We begin with a nanobody of 123 residues, resting all three of its CDR loops against its target, a head decoration protein. The patch it covers is mostly loop, with a short stretch of strand. Every structure and binding effect I describe is computed rather than measured.

Here is the target: MNVKTETVTATKEILYNDHYVGKPYTVSATGVTANSEGKKIVPAGTILPANDATAEGVLLFDTNVTDGDRTATIVIHGFIKSAALPAAPAAEAKTALKDIQFIG

And here is the starting design: EVQLVESGGRLVRTGGSLRLSCAASGFISSLNNVGWFRQAPGKEREVVAAINLYDGDTTHASFVKGRFTISRDNAKNTVYLQMNSLKPEDTAVYYCAASKRYGAITEEFFKYWGQGTQVTVSS

Predicted starting complex, target first:
Amino acid sequence: MNVKTETVTATKEILYNDHYVGKPYTVSATGVTANSEGKKIVPAGTILPANDATAEGVLLFDTNVTDGDRTATIVIHGFIKSAALPAAPAAEAKTALKDIQFIG
Amino acid sequence: EVQLVESGGRLVRTGGSLRLSCAASGFISSLNNVGWFRQAPGKEREVVAAINLYDGDTTHASFVKGRFTISRDNAKNTVYLQMNSLKPEDTAVYYCAASKRYGAITEEFFKYWGQGTQVTVSS
């Protein structure tokens, strides 16, 4: 398992700042509907695997699963803009994501 | 936390139309998907249609494709199922359900359920 702990110089859309820790996560294509271009995109800011007590992290970038499951990066520590997320973080998800502060 | 209330179920004739409504309340901004399910007597509950609340994308079961349409209003507090060209085999209790899992379409991913509304299609 590879954990990224270094400061990234570019600000990501969902990140409040560039101080975060990411880890690899396999994003499921199950249930993801193809858009008008035929692509299955899980949006950045999706709480995975679900926005509840099972939460493990927050998807860092839009992830294309058109061809099946895809390894991507989830944020496990850091500062995340709540308003940038596809759904508001549930209370139980915030409790599970103890190393993430949701700003906003 | 999230509460769902269905309405609109009634007796209709074959070939008729009906619109079901699902009113959501509580912390609804945490939801990712809403679905309509149905259960006919003696059968297992099955998905009819689902809508992704983030992008509005919809999925319809093949047995209702072209006849039923899931949709939502601008406030995103109410989800609808427009049912056209109704058949006696559409007779069932229809349930609204919600999920905090992105892209959920199968019953096991839906944690919030309404009470159900009866749709009866007569000859």

Numbering runs sequentially along each chain, with no antibody scheme applied. In the binder's CDR1, Phe27 lies against the target's Ala88, Pro89 and Ala90, Ser29 pairs its backbone with that of Ala88, and Ser30 meets Asn51 and Ala90. From CDR2, Tyr54 leans on the target's Pro43 and Pro86. From CDR3, Lys100 reaches the target's Asn51 and Glu92, Tyr102 covers Val42, Pro43 and Thr46, and Ile105 touches Gly31. Each trial is built on, and compared with, the best design so far, which I call the reference.

The first trial changes Ser30 to Ile. The serine hydrogen-bonds through its backbone to the target's Asn51 and rests against Ala90. The predicted verdict is an impaired binder, so the reference stays. The variant has no reliable placement on the target, which leaves no contacts to explain the loss.

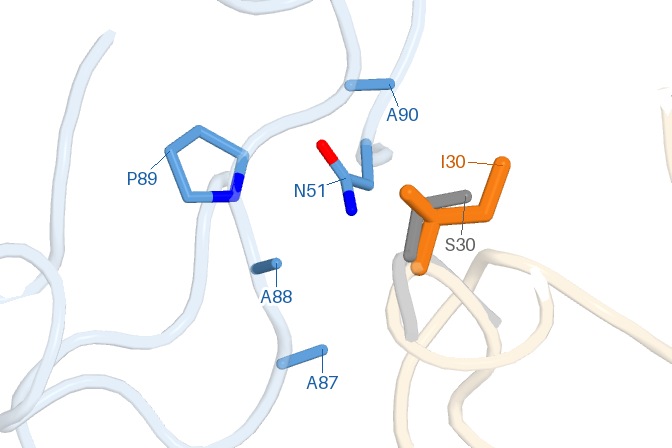
Ser30 to Ile near the target's Asn51 and Ala90, with the old side chain gray, the new one orange and target residues blue. Dashes in these pictures mark polar contacts in a single prediction; the text counts only contacts that most of the models share.

Next come Asn32 to Lys in CDR1 and Arg101 to Phe in CDR3. Asn32 only grazes the target's Asn51 and Ala87, as Arg101 does Ser28, Pro49 and Ala50. Predicted binding deteriorates. The modelled complex is uncertain, and we cannot divide the blame between the substitutions.

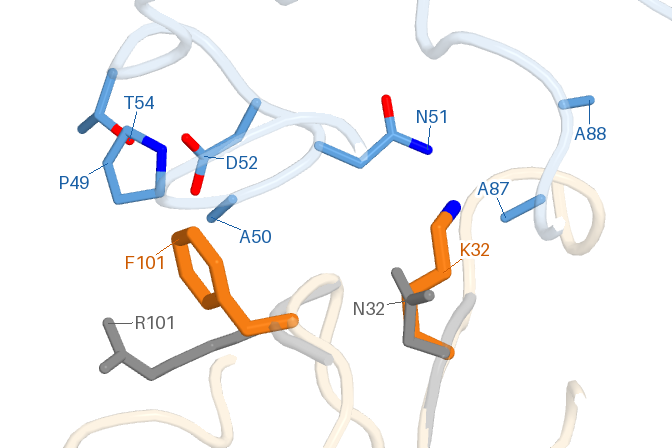
Asn32 to Lys and Arg101 to Phe, overlaid on the reference pose near the target's Pro49, Ala50, Asn51 and Ala87.

Now take Tyr54 to Leu, where the tyrosine lies against the target's Pro43 and Pro86. This is expected to disfavor complex formation, and no dependable pose emerges. Aromatic rings often stack well on prolines, and a branched leucine may be a poor stand-in for that flat face.

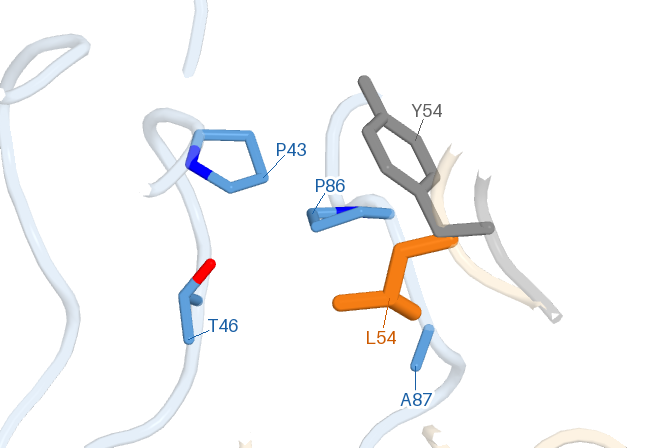
Tyr54 to Leu beside the target's Pro43, Thr46, Pro86 and Ala87.

We try Tyr54 to Gly, at the same spot beside the target's prolines, and modelled binding drops. The binder's placement is again unclear. Glycine has no side chain, so presumably nothing replaces the ring's packing.

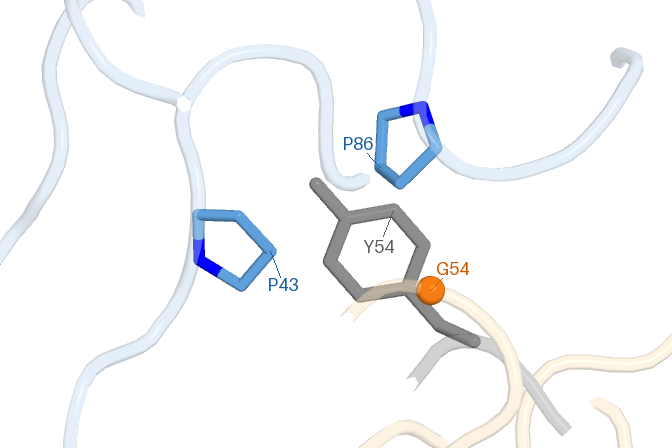
Tyr54 to Gly beside the target's Pro43 and Pro86.

Back in CDR1, Ser30 to Arg replaces the serine next to the target's Asn51 and Ala90. The computed verdict is worsened binding, without a trustworthy structure. A long, charged side chain may be awkward against that small nonpolar alanine.

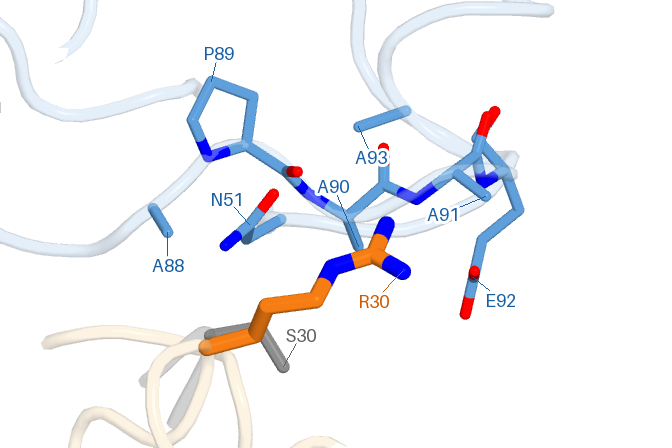
Ser30 to Arg, overlaid on the reference pose near the target's Asn51, Ala90 and Glu92.

Thr58 to Asp alters a CDR2 residue that just brushes the target's Thr33. In the prediction, this variant looks like a worse binder than the reference. It finds no convincing pose, and so faint an original contact does not explain why.

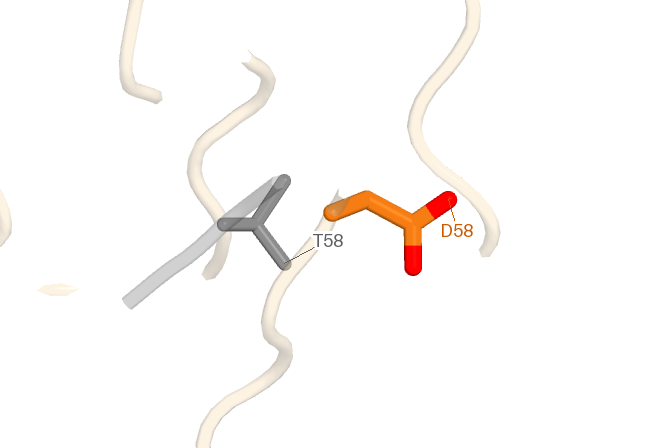
Thr58 to Asp, with no target residue close enough to be drawn.

The next trial pairs Lys100 to Leu with Ala104 to Glu, both in CDR3. Lys100 lies against the target's Asn51, shares a backbone hydrogen bond with it, and forms a salt bridge with Glu92. Ala104 has no consistent partner. The predicted verdict is an improved binder, and this becomes the reference.

Leu100 keeps the hold on the target's Asn51 while giving up the salt bridge. Glu104 now rests on the target's Thr30 and bonds to it backbone to backbone. Nearby, the binder's Tyr102 gains a hydrogen bond to the backbone of the target's Ile41 and loses its packing on Thr46. Perhaps the whole loop seats better, though neither substitution can claim the credit alone.

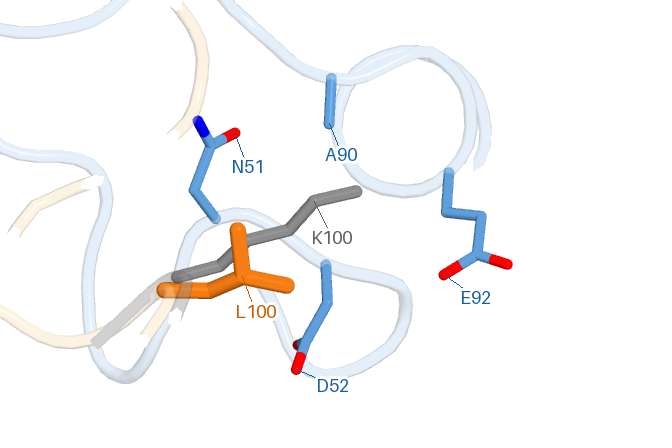
Lys100 to Leu near the target's Asn51, Asp52, Ala90 and Glu92.

On that background come Thr58 to Ser and Arg101 to Gln. Thr58 still skims the target's Thr33, while Arg101 now presses against Ala50. Computed binding deteriorates sharply, and the pose is unresolved. Losing the arginine's packing could matter, but so could the change at position 58.

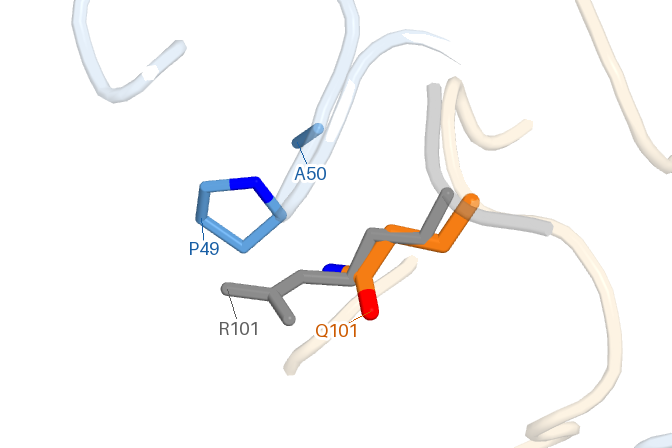
Arg101 to Gln, overlaid on the reference pose beside the target's Pro49 and Ala50.

Tyr54 to Val returns us to the ring on the target's Pro43 and Pro86. The substitution is predicted to strongly disfavor complex formation. There is no reliable structure to inspect, but valine is probably too short to cover the prolines as tyrosine does.

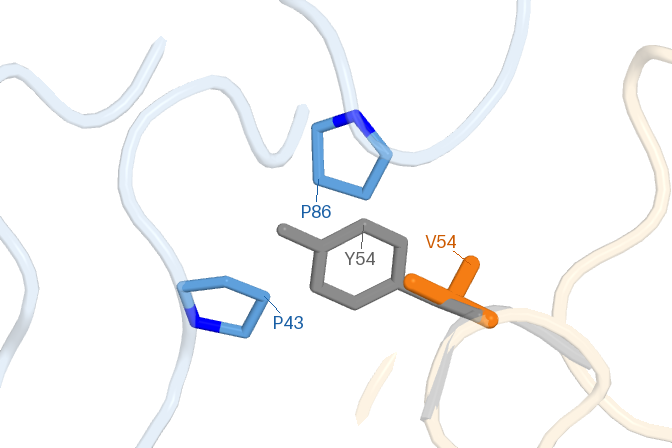
Tyr54 to Val, overlaid on the reference pose beside the target's Pro43 and Pro86.

We then try Tyr54 to Trp, facing those same prolines, and modelled binding drops steeply. The binder cannot be placed with confidence. Being aromatic is apparently not enough: the larger ring may fit badly, or the tyrosine hydroxyl may matter in a way the contacts do not show.

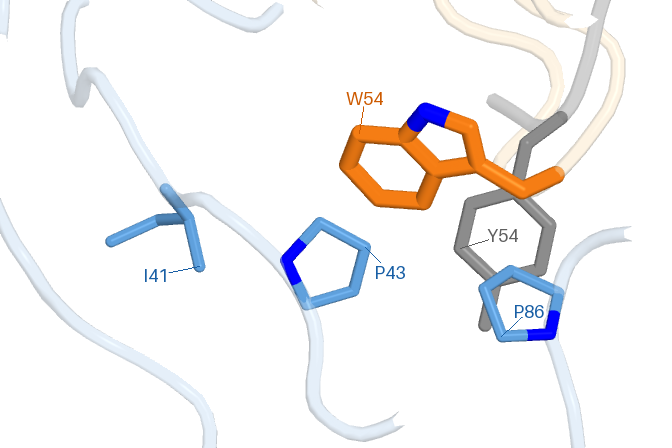
Tyr54 to Trp near the target's Ile41, Pro43 and Pro86.

Ser30 to Arg comes up again on the current reference, where the serine still meets the target's Asn51 and Ala90. The computed verdict is greatly worsened binding, with no settled pose. Arginine fares poorly on both backgrounds, which suggests that its length or charge is unwelcome here.

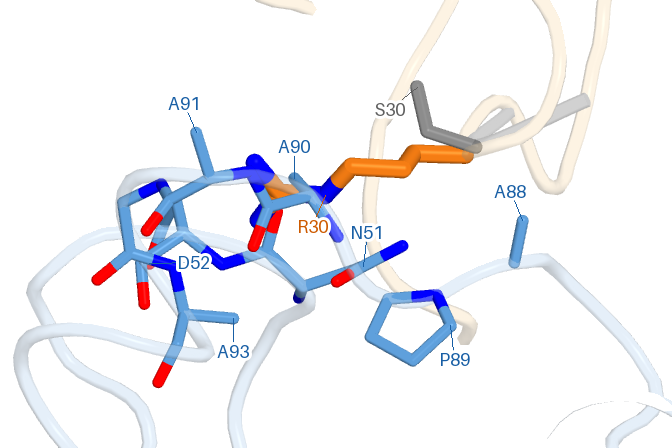
Ser30 to Arg, overlaid on the reference pose near the target's Asn51, Asp52, Ala90 and Glu92.

Gly103 to His changes a CDR3 residue in glancing contact with the target's Thr30, Gly31 and Val32. As modelled, this looks like a far worse binder than the reference, and its placement is doubtful. There may be no room for a side chain, or the loop may need a backbone shape that glycine adopts most easily.

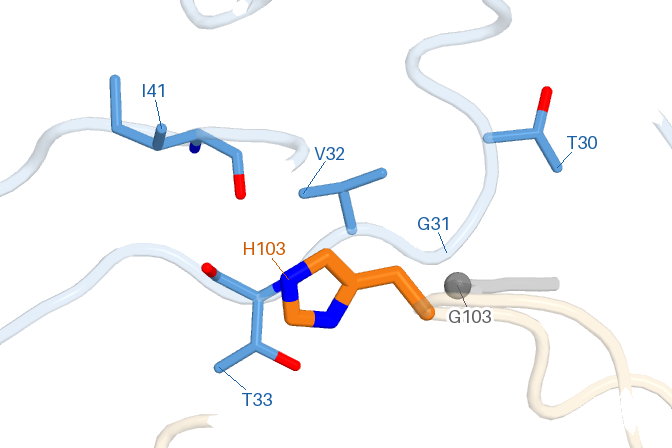
Gly103 to His, overlaid on the reference pose near the target's Thr30, Gly31 and Val32.

Ser30 to Ile also comes up again, replacing the serine by the target's Asn51 and Ala90. The predicted verdict is an improved binder, and we carry it forward. Ile30 keeps the backbone hydrogen bond to Asn51 and the packing on Ala90, while the binder's Phe27 loses its contact with the target's Ala88 and Pro89. Isoleucine plausibly offers the alanine more nonpolar surface. Notice that the same substitution ranks worse on the starting design, so its benefit seems to depend on the altered CDR3.

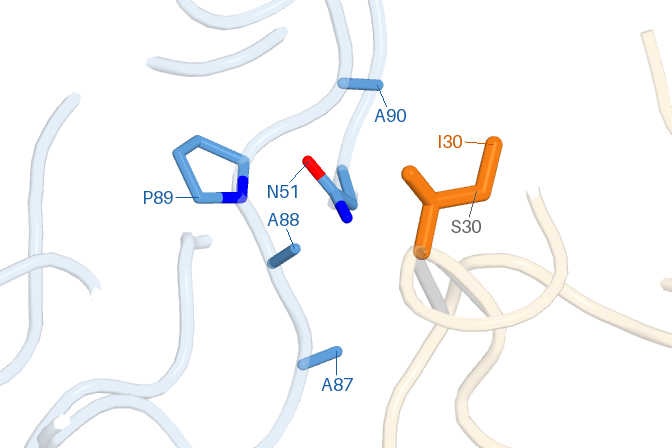
Ser30 to Ile near the target's Asn51, Ala88, Pro89 and Ala90.

Now consider Ile105 to Leu. In this reference, the isoleucine scarcely reaches the target's Gly31. Predicted binding improves, and Leu105 joins the reference. The leucine settles against Gly31, and the backbone hydrogen bond from the binder's Glu104 to the target's Thr30, which has lapsed along the way, returns. Glycine leaves its backbone exposed, and a side chain that branches farther out may cover it more closely.

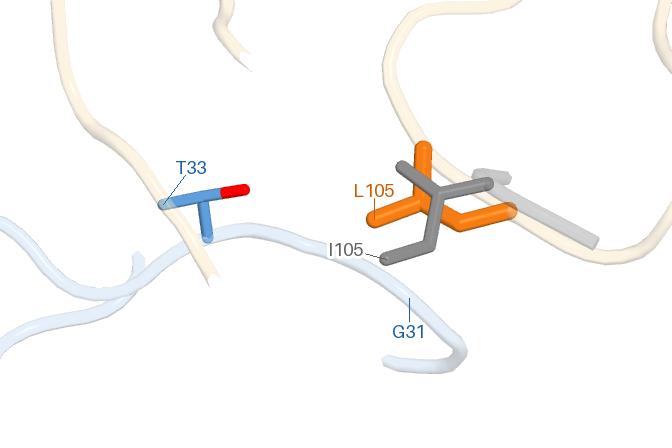
Ile105 to Leu beside the target's Gly31 and Thr33.

Asn32 to Tyr replaces the CDR1 residue that lightly touches the target's Asn51 and Ala87. This is expected to favor complex formation, and it too is kept. Tyr32 lies against the target's Thr46, Asn51 and Ala87, and hydrogen-bonds to the backbone of Ile47 in the strand. The ring likely fills space that asparagine leaves open, while carrying a hydroxyl far enough to reach that backbone.

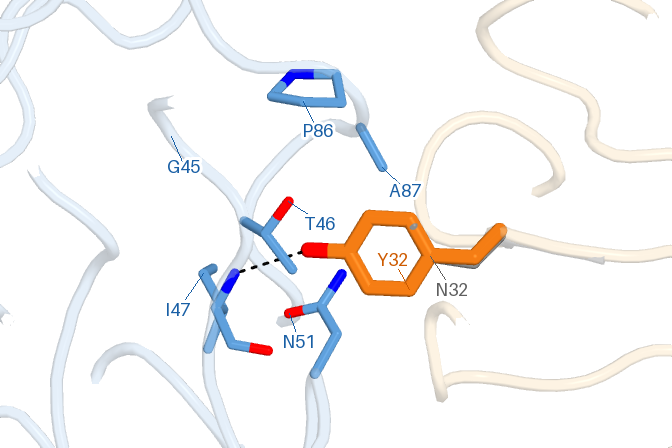
Asn32 to Tyr among the target's Thr46, Ile47, Asn51 and Ala87.

We try Asp57 to Ser in CDR2, where the aspartate rests against the target's Thr33 and Asn35. Modelled binding holds about steady, and the reference keeps Asp57. The serine trades that packing for a hydrogen bond to Thr33, apparently a roughly even exchange.

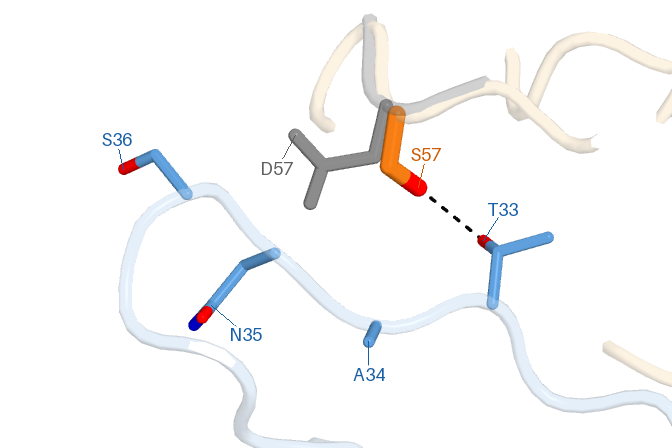
Asp57 to Ser beside the target's Thr33, Ala34, Asn35 and Ser36.

Leu100 to His and Glu104 to His arrive together. The old residues sit against the target's Asn51 and Thr30 respectively, each also bonded backbone to backbone. The computed verdict is worsened binding. Both histidines preserve those interactions, and His100 even adds packing and a hydrogen bond with the target's Asp52, while the binder's Asp57 loses touch with the target's Asn35. These contacts do not readily explain the decline, and either histidine could be responsible.

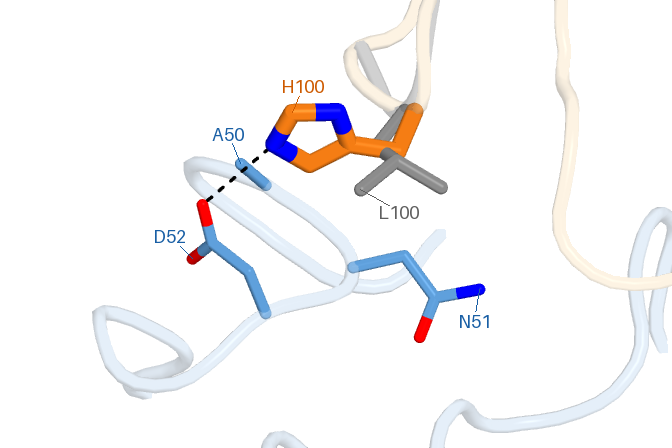
Leu100 to His beside the target's Ala50, Asn51 and Asp52.

Tyr102 to Lys replaces the ring that, in this reference, covers the target's Val42, Pro43 and Thr46. The variant is predicted to be a far worse binder, and it has no credible pose. A flexible, charged chain is probably a poor match for this largely nonpolar patch.

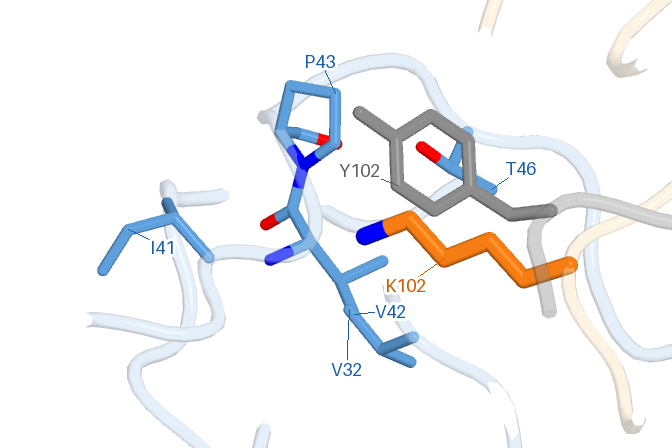
Tyr102 to Lys, overlaid on the reference pose near the target's Val42, Pro43 and Thr46.

Glu107 to Pro changes a CDR3 residue with no lasting target contact. The predicted verdict is a roughly equivalent binder, so Glu107 stays. Proline finds no steady partner either, which suggests that this position contributes little to the interface.

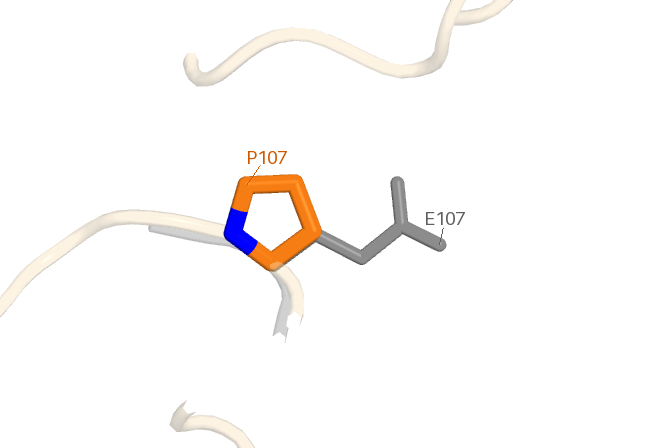
Glu107 to Pro, with no target residue close enough to be drawn.

That leaves the best design of the series, which carries Ser30 to Ile, Asn32 to Tyr, Lys100 to Leu, Ala104 to Glu and Ile105 to Leu. It is predicted to bind far better than the start, and its interface is modelled with confidence.

Here is its sequence: EVQLVESGGRLVRTGGSLRLSCAASGFISILYNVGWFRQAPGKEREVVAAINLYDGDTTHASFVKGRFTISRDNAKNTVYLQMNSLKPEDTAVYYCAASLRYGELTEEFFKYWGQGTQVTVSS

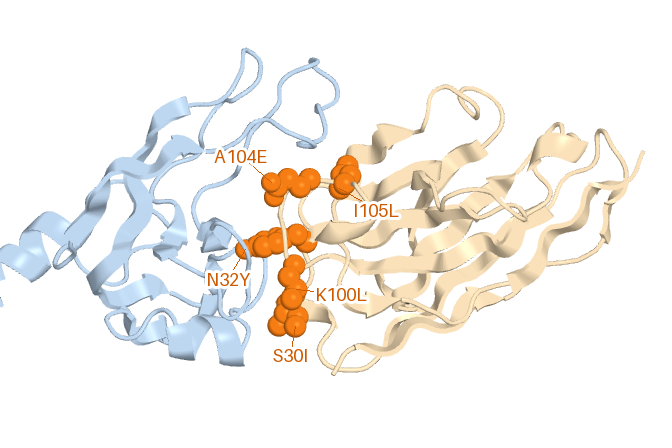
The whole final complex, with the target pale blue, the binder pale orange and the side chains that differ from the start as orange spheres.

So what does this target want from a binder? The predictions favor tyrosines at the heart of the interface: Tyr54 on the target's Pro43 and Pro86, Tyr102 over its Val42, Pro43 and Thr46, and Tyr32 reaching the backbone of its Ile47. Around them, they favor aliphatic side chains, with Leu105 on the target's Gly31 and, once the binder has Leu100 and Glu104, Ile30 on the target's Ala90. Leu100 and Glu104 are supported only as a pair. Backbone hydrogen bonds from binder positions 29, 30, 100 and 104 tie the loops to the target's Ala88, Asn51 and Thr30, while the salt bridge to its Glu92 appears dispensable.

On the binder, the predictions tolerate serine at 57 and proline at 107. They argue against replacing Tyr54, and against arginine at 30, aspartate at 58, lysine at 102 or histidine at 103. They also disfavor the combinations of Lys32 with Phe101, Ser58 with Gln101, and His100 with His104. Above all, they favor side chains that fit closely against this target's prolines, small residues and exposed backbone, with each substitution judged in the design that carries it.